Side chain changes in a minibinder against a bacterial monooxygenase

The starting design was a 79-residue helical minibinder that laid its first and third helices against a bacterial monooxygenase, covering several strands and a neighboring helix. All structures and binding changes here were computed by a structure prediction model that scored each variant's interface; none was measured.

Target sequence: MSTPAISADSKVAMVLMKSEEADATIDVLQVDQPDVKIVDRGPYWYLEHPSEIRVDMARVSQEMGGKDITIGQWLVVMTTFVGRAETDDNSFRVTSEMLELNDPVPAAAS

Starting binder sequence: GPEEREASNADFIDLFIELAEGVKARYLKGELTPKQTMKEVRKVVAILLKEAGNNAVHRSFARNVEVAFKMLIKKIEKQ

Folding the sequences together gives this model.
Amino acid sequence: MSTPAISADSKVAMVLMKSEEADATIDVLQVDQPDVKIVDRGPYWYLEHPSEIRVDMARVSQEMGGKDITIGQWLVVMTTFVGRAETDDNSFRVTSEMLELNDPVPAAAS
Amino acid sequence: GPEEREASNADFIDLFIELAEGVKARYLKGELTPKQTMKEVRKVVAILLKEAGNNAVHRSFARNVEVAFKMLIKKIEKQ
């Protein structure tokens, strides 16, 4: 009967300025993470997901006809986000801060 | 209601885009050093936090503008 207050709420979001890189990112995500909500806000794309959005630069590059896109180039179009962001040389990932639990059971004092 | 919240949300994002993208363009053109860029970014963040008021999503967007710039600068300056 009860619905958890946060079960259906988006926990991560991202804003991408429209560009070849952003548009390619949208196309990649529609395949790799079809559950990502994508909203066209005119000059930018608004993206959200309950737990994670991950963008792989090799996939974006392929979608751009093989144009070699670096993470630094991609970060030019990523304006801001909600969540915890992680990058390496080939990917950008935003996750919900609540997914950071290492050990949800070690209430050792009890 | 929902229409007012959506309009307010879009207005907020438009504001940070106008302010933050200007700073980003100057950095990318070499007109600002990394230190100068972060100084300008912190000014933008202060404005955005004032406009966000008690809206938790807007505050998160505002704070993460600074994080986004730090990541960008780190990757560009490293490479």
């Amino acid at each position: 009967m009860s619905t958890p207050a946060i079960s259906a709420d988006s926990k991560v979001a991202m804003v991408l300025m429209k560009s070849e890189e952003a548009d390619a990112t949208i196309d990649v995500l529609q395949v790799d993470q079809p559950d990502v909500k994508i909203v066209d806000r005119g000059p930018y794309w608004y993206l959200e997901h309950p737990s994670e959005i991950r963008v792989d630069m090799a996939r974006v590059s392929q979608e751009m006809g093989g144009k070699d896109i670096t993470i630094g180039q991609w970060l030019v179009v990523m304006t801001t986000f909600v969540g915890r962001a992680e990058t390496d040389d080939n990917s950008f990932r935003v996750t919900s801060e609540m997914l950071e639990l290492n050990d949800p059971v070690p209430a050792a004092a009890s | 209601g929902p229409e007012e919240r959506e309009a307010s949300n879009a207005d907020f994002i438009d504001l940070f885009i106008e302010l933050a993208e200007g700073v980003k363009a100057r950095y990318l053109k070499g007109e600002l050093t990394p230190k100068q860029t972060m100084k300008e970014v912190r000014k933008v963040v202060a404005i955005l936090l004032k406009e966000a008021g008690n809206n938790a999503v807007h505050r998160s967007f505002a704070r993460n503008v600074e994080v986004a710039f730090k990541m960008l600068i780190k990757k560009i300056e490293k490479q």

On binder helix 1, Ile13 and Ile17 rested against target Tyr44, Glu21 hydrogen-bonded to target Thr79, and Lys24 and Leu28 met target Val76. On helix 3, Phe61 and Asn64 held the strand containing target Thr80 and Phe81. Farther along, binder Met71 and Leu72 covered a hydrophobic patch, and binder Lys75 formed a salt bridge with target Asp89. This design was the first template, meaning the best design so far, on which each step was made and against which it was judged.

The first step, Phe61Tyr/Ala68Glu, lowered predicted affinity. Binder Tyr61 kept the backbone hydrogen bond to target Thr80 but lost the phenylalanine's contacts with target Ala13 and Val15. Binder Glu68 pressed against target Met78, which alanine had only grazed, and binder Met71 lost target Phe81. Placing a charge in these nonpolar surroundings may have been costly, although the tyrosine could also have contributed.

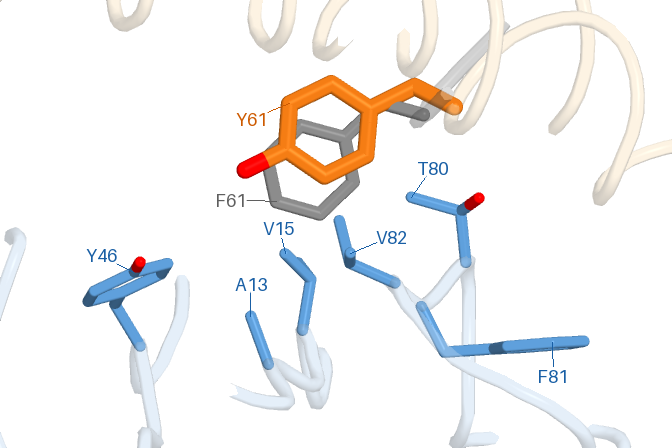
Phe61Tyr near target Ala13, Val15 and Thr80, with the old side chain in gray, the new one in orange and target residues in blue. Dashes in these pictures mark polar contacts in a single prediction; some don't hold up in repeat predictions, and the text doesn't count them.

Ile17Met/Lys75Gln left predicted affinity about the same, so the template stayed. The binder's new methionine retained target Met17 and Tyr44 and added Thr79. Binder Gln75 gave up the salt bridge to target Asp89 while lying along target Ile71, Gly72 and Leu75. Either that charge pair mattered little or the two mutations offset each other.

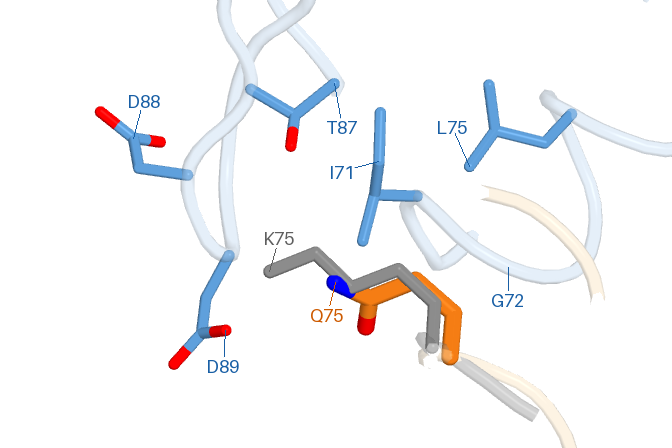
Lys75Gln beside target Ile71, Gly72, Leu75 and Asp89.

With Asn9Glu/Phe61Val, the design was about as likely to bind, by the model. Binder position 9 had no consistent partner before or after. Binder Val61 kept only target Thr80, including the backbone hydrogen bond, while binder Asp14 gained a hydrogen bond to target Tyr44. The aromatic ring's wider reach therefore seemed dispensable.

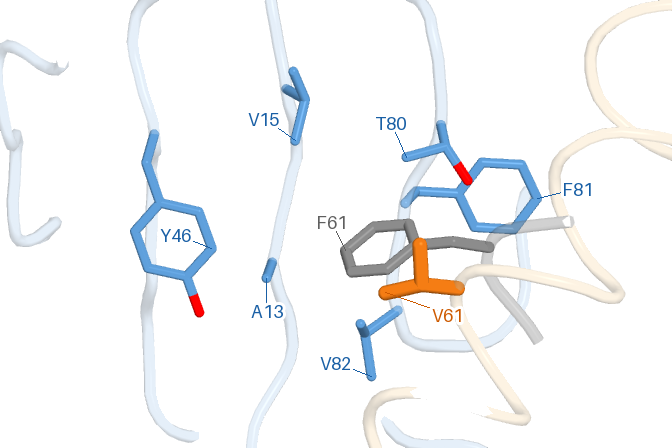
Phe61Val with target Val15, Thr80, Phe81 and Val82.

Lys24Tyr/Met71Ile was predicted to diminish binding sharply. The model could not place this binder reliably, so its new contacts were unknown. In the template, binder Lys24 hydrogen-bonded to the backbone of target Val76, and binder Met71 reached target Phe81, Ala85 and Phe92. A rigid ring and a shorter, branched side chain may be poor substitutes for these long, flexible residues, but their effects could not be separated.

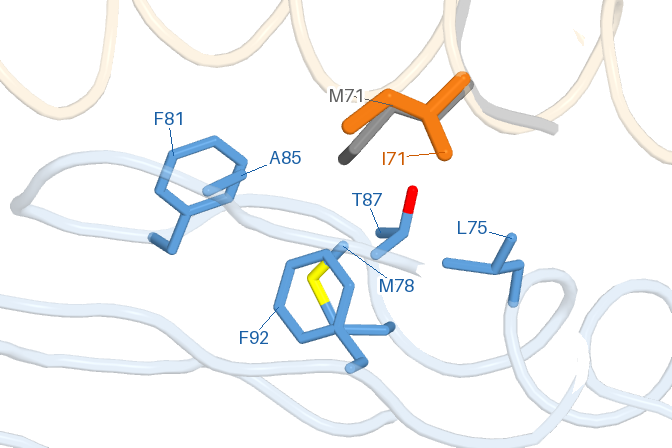
Met71Ile among target Phe81, Ala85 and Phe92.

The single mutation Ser60Gly was inferior by the score. Binder Ser60 had rested on target Val82, whereas glycine only brushed target Phe81. Glycine has no side chain and tends to loosen helices, so either lost packing or a less stable helix 3 could explain the decline.

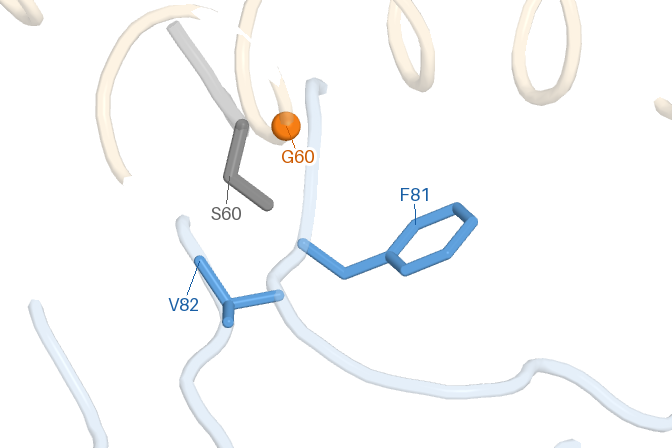
Ser60Gly next to target Phe81 and Val82.

Phe61Leu made no appreciable difference to predicted binding. Leucine let go of target Ala13 and Val15 but preserved packing with Thr80, Phe81 and Val82, along with the backbone hydrogen bond. An aliphatic side chain apparently served this strand about as well as an aromatic one.

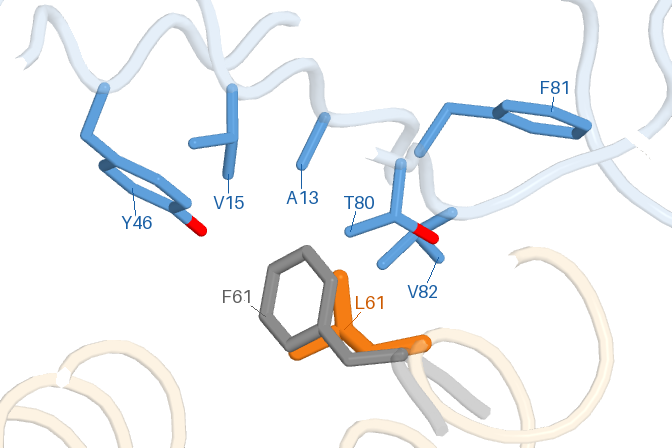
Phe61Leu with target Ala13, Val15, Thr80, Phe81 and Val82.

At the binder's C terminus, Gln79Asn scored level with the template. Glutamine had only skimmed target Thr70, and the shorter asparagine found no lasting partner, as might be expected at the edge of an interface.

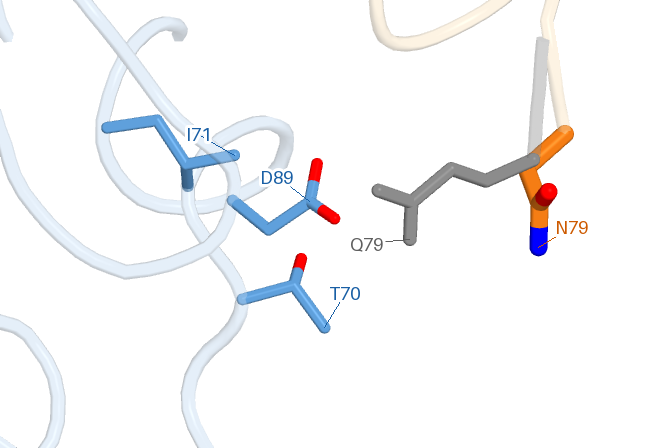
Gln79Asn near target Thr70, Ile71 and Asp89.

Leu72Val, on helix 3, made the design less likely to bind, by the model. Both side chains touched target Leu75 and Val76, so the contacts alone did not explain the loss. Valine is shorter and less favorable in helices, and it may have filled the space less snugly.

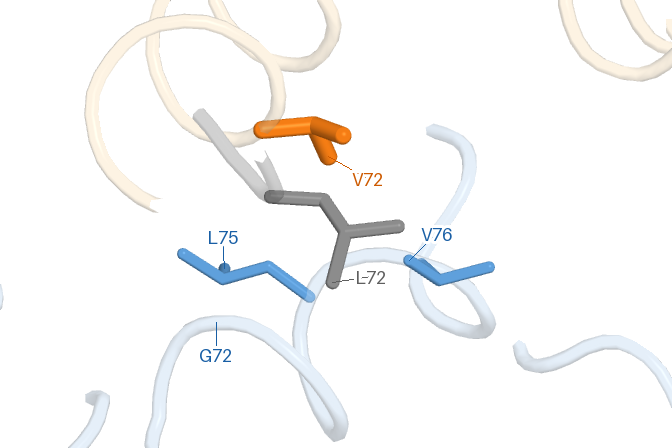
Leu72Val facing target Gly72, Leu75 and Val76.

For Ser60Tyr/Met71Phe, predicted affinity was much lower. Binder Tyr60 kept target Val82 and added a hydrogen bond to target Glu97. Binder Phe71 retained the methionine's partners and also reached target Leu75 and Thr87. Extra contacts need not mean a better fit: one or both rings may have been too bulky for the helix to sit comfortably.

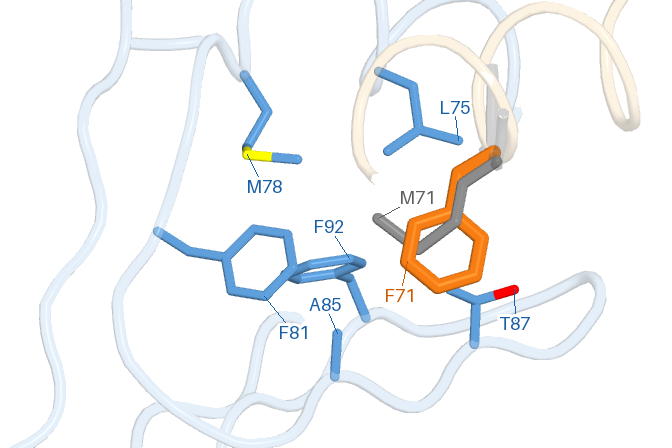
Met71Phe among target Leu75, Phe81, Ala85, Thr87 and Phe92.

Lys75His was predicted neither to boost nor to diminish binding. Histidine stayed against target Ile71 and Leu75 and traded the salt bridge with target Asp89 for a hydrogen bond to Thr87. Made alone, this mutation gave clearer evidence that binder position 75 could do without the salt bridge.

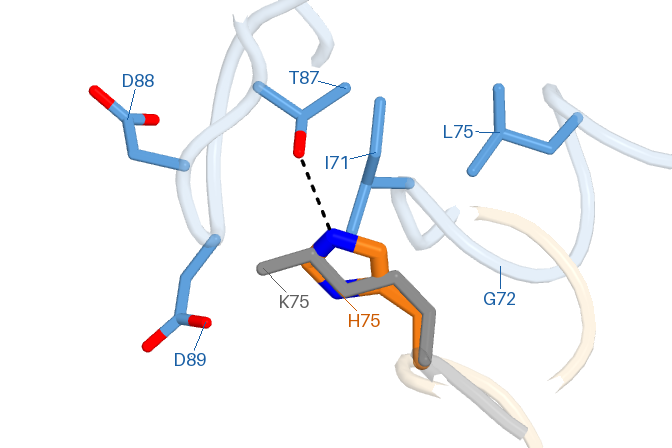
Lys75His beside target Ile71, Leu75, Thr87 and Asp89.

Ile17Asp/Phe61Val was far inferior by the score. Binder Asp17 still touched target Met17 but lost target Tyr44, and binder Val61 retained only its backbone hydrogen bond to target Thr80. Because Phe61Val had been tolerated in another pairing, the aspartate was the likelier cause. A carboxylate pays heavily for shedding water, and a methionine or an aromatic ring offers little in return.

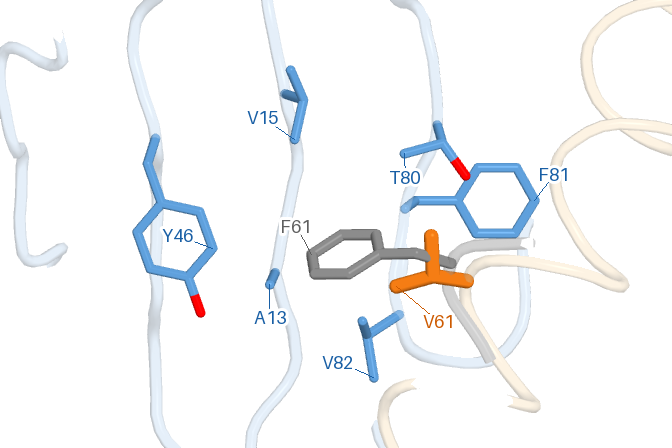
Phe61Val near target Tyr46, Thr80, Phe81 and Val82.

Phe61Met/Lys75Ala gave higher predicted affinity and replaced the starting design as the template. Binder Met61 kept the backbone hydrogen bond and lay against target Thr80 and Val82, releasing Ala13, Val15 and Phe81. Binder Ala75 lost the salt bridge and only grazed target Ile71, Gly72 and Leu75. These reduced contacts did not account for the gain. Both new residues favor helices, which may have helped, but neither could be credited individually.

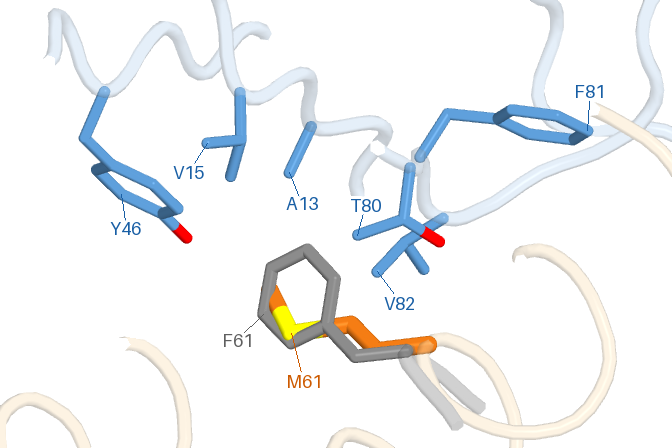
Phe61Met with target Val15, Thr80, Phe81 and Val82.

On that template, Phe16Ile was predicted to boost binding, and it too was carried forward. The phenylalanine on binder helix 1 had leaned on target Thr80, while isoleucine made only glancing contact with target Thr79 and Thr80. No new interaction explained the result. Perhaps removing the ring let the helix settle more easily against the strand.

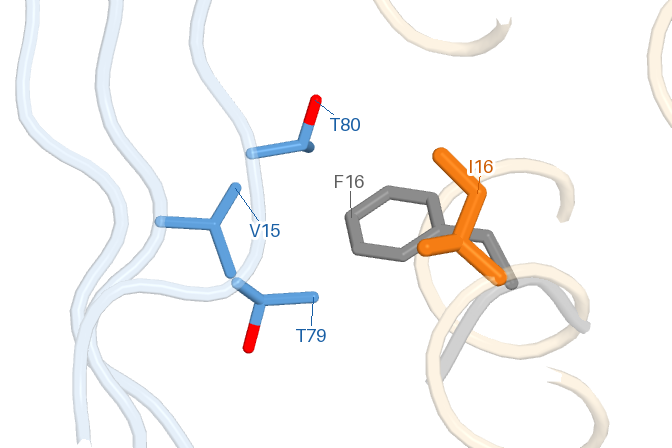
Phe16Ile near target Val15, Thr79 and Thr80.

Glu6Ile/Leu28Ile, at opposite ends of helix 1, left predicted affinity essentially unchanged and was not kept. Binder position 6 remained at the fringe near target Arg41, and binder Ile28 touched target Val76 more lightly than leucine had. Binder Asn9 gained a hydrogen bond to target Tyr46, with no evident net benefit.

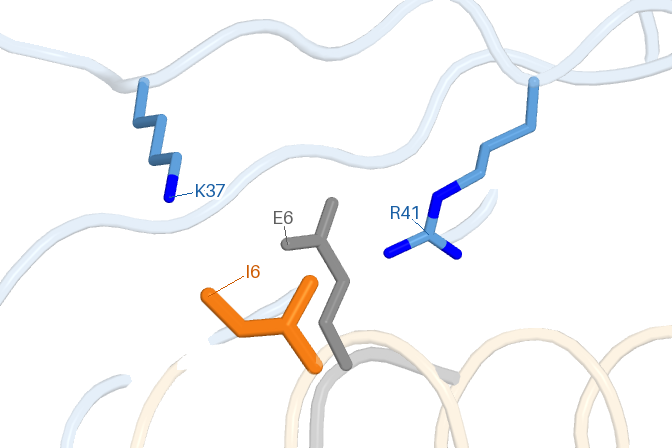
Glu6Ile near target Lys37 and Arg41.

Asp14Met/Ser60Phe was on a par with the template by the score. Both original residues had been in only faint contact with the target. Binder Met14 now lay against target Pro43 and Tyr44, and binder Phe60 against target Val82. Position 60 could thus accept a ring in this setting, although the added hydrophobic contact brought no predicted advantage.

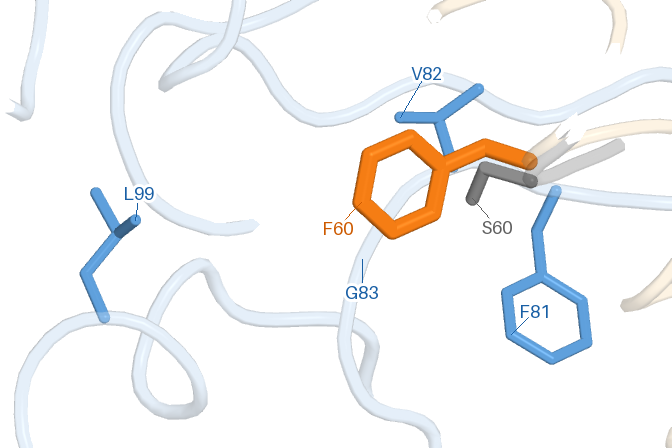
Ser60Phe beside target Phe81, Val82, Gly83 and Leu99.

After Ala10Lys, on helix 1, the design was no more or less likely to bind, by the model. Lysine rested against target Arg41 as alanine had, and binder Ile16 made firmer contact with target Thr80. The flexible lysine may have turned its charge toward solvent, avoiding repulsion from the arginine.

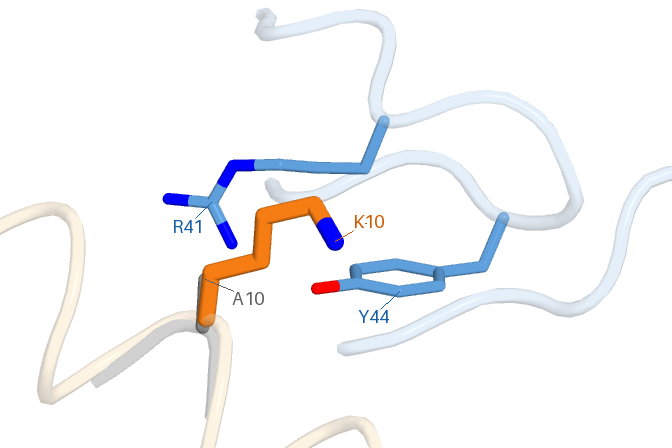
Ala10Lys next to target Arg41 and Tyr44.

The best design overall carried Phe16Ile/Phe61Met/Lys75Ala, and its predicted affinity was far higher than that of the starting design. In its confidently modelled interface, binder Asn9 hydrogen-bonded to target Arg41, and binder Lys78 supplied the salt bridge to target Asp89.

Final binder sequence: GPEEREASNADFIDLIIELAEGVKARYLKGELTPKQTMKEVRKVVAILLKEAGNNAVHRSMARNVEVAFKMLIKAIEKQ

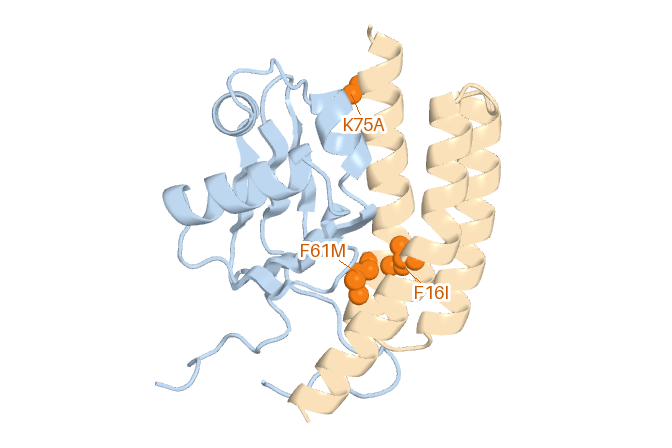
The whole final complex, with the target in pale blue, the binder in pale orange and the Phe16Ile, Phe61Met and Lys75Ala side chains as orange spheres.

For this target, the predictions favored moderately sized hydrophobic side chains supported by hydrogen bonds. On binder helix 1, that meant Ile13 and a nonpolar residue at 17 against target Tyr44, with isoleucine preferred to phenylalanine at 16. On helix 3, it meant Met71 against target Phe81, Ala85 and Phe92, and Leu72 against target Leu75 and Val76. Binder positions 61 and 75 were tolerant, with methionine and alanine the best pairing tried. The best design also kept hydrogen bonds from binder Glu21, Lys24 and Asn64 to target Thr79, Val76 and Phe81, respectively, and the backbone bond between binder position 61 and target Thr80.

The predictions disfavored glycine at binder position 60 and valine at 72. With less certainty, because the mutations came in pairs, they also argued against acidic residues at 17 or 68, tyrosine at 24, and branched or aromatic replacements for Met71.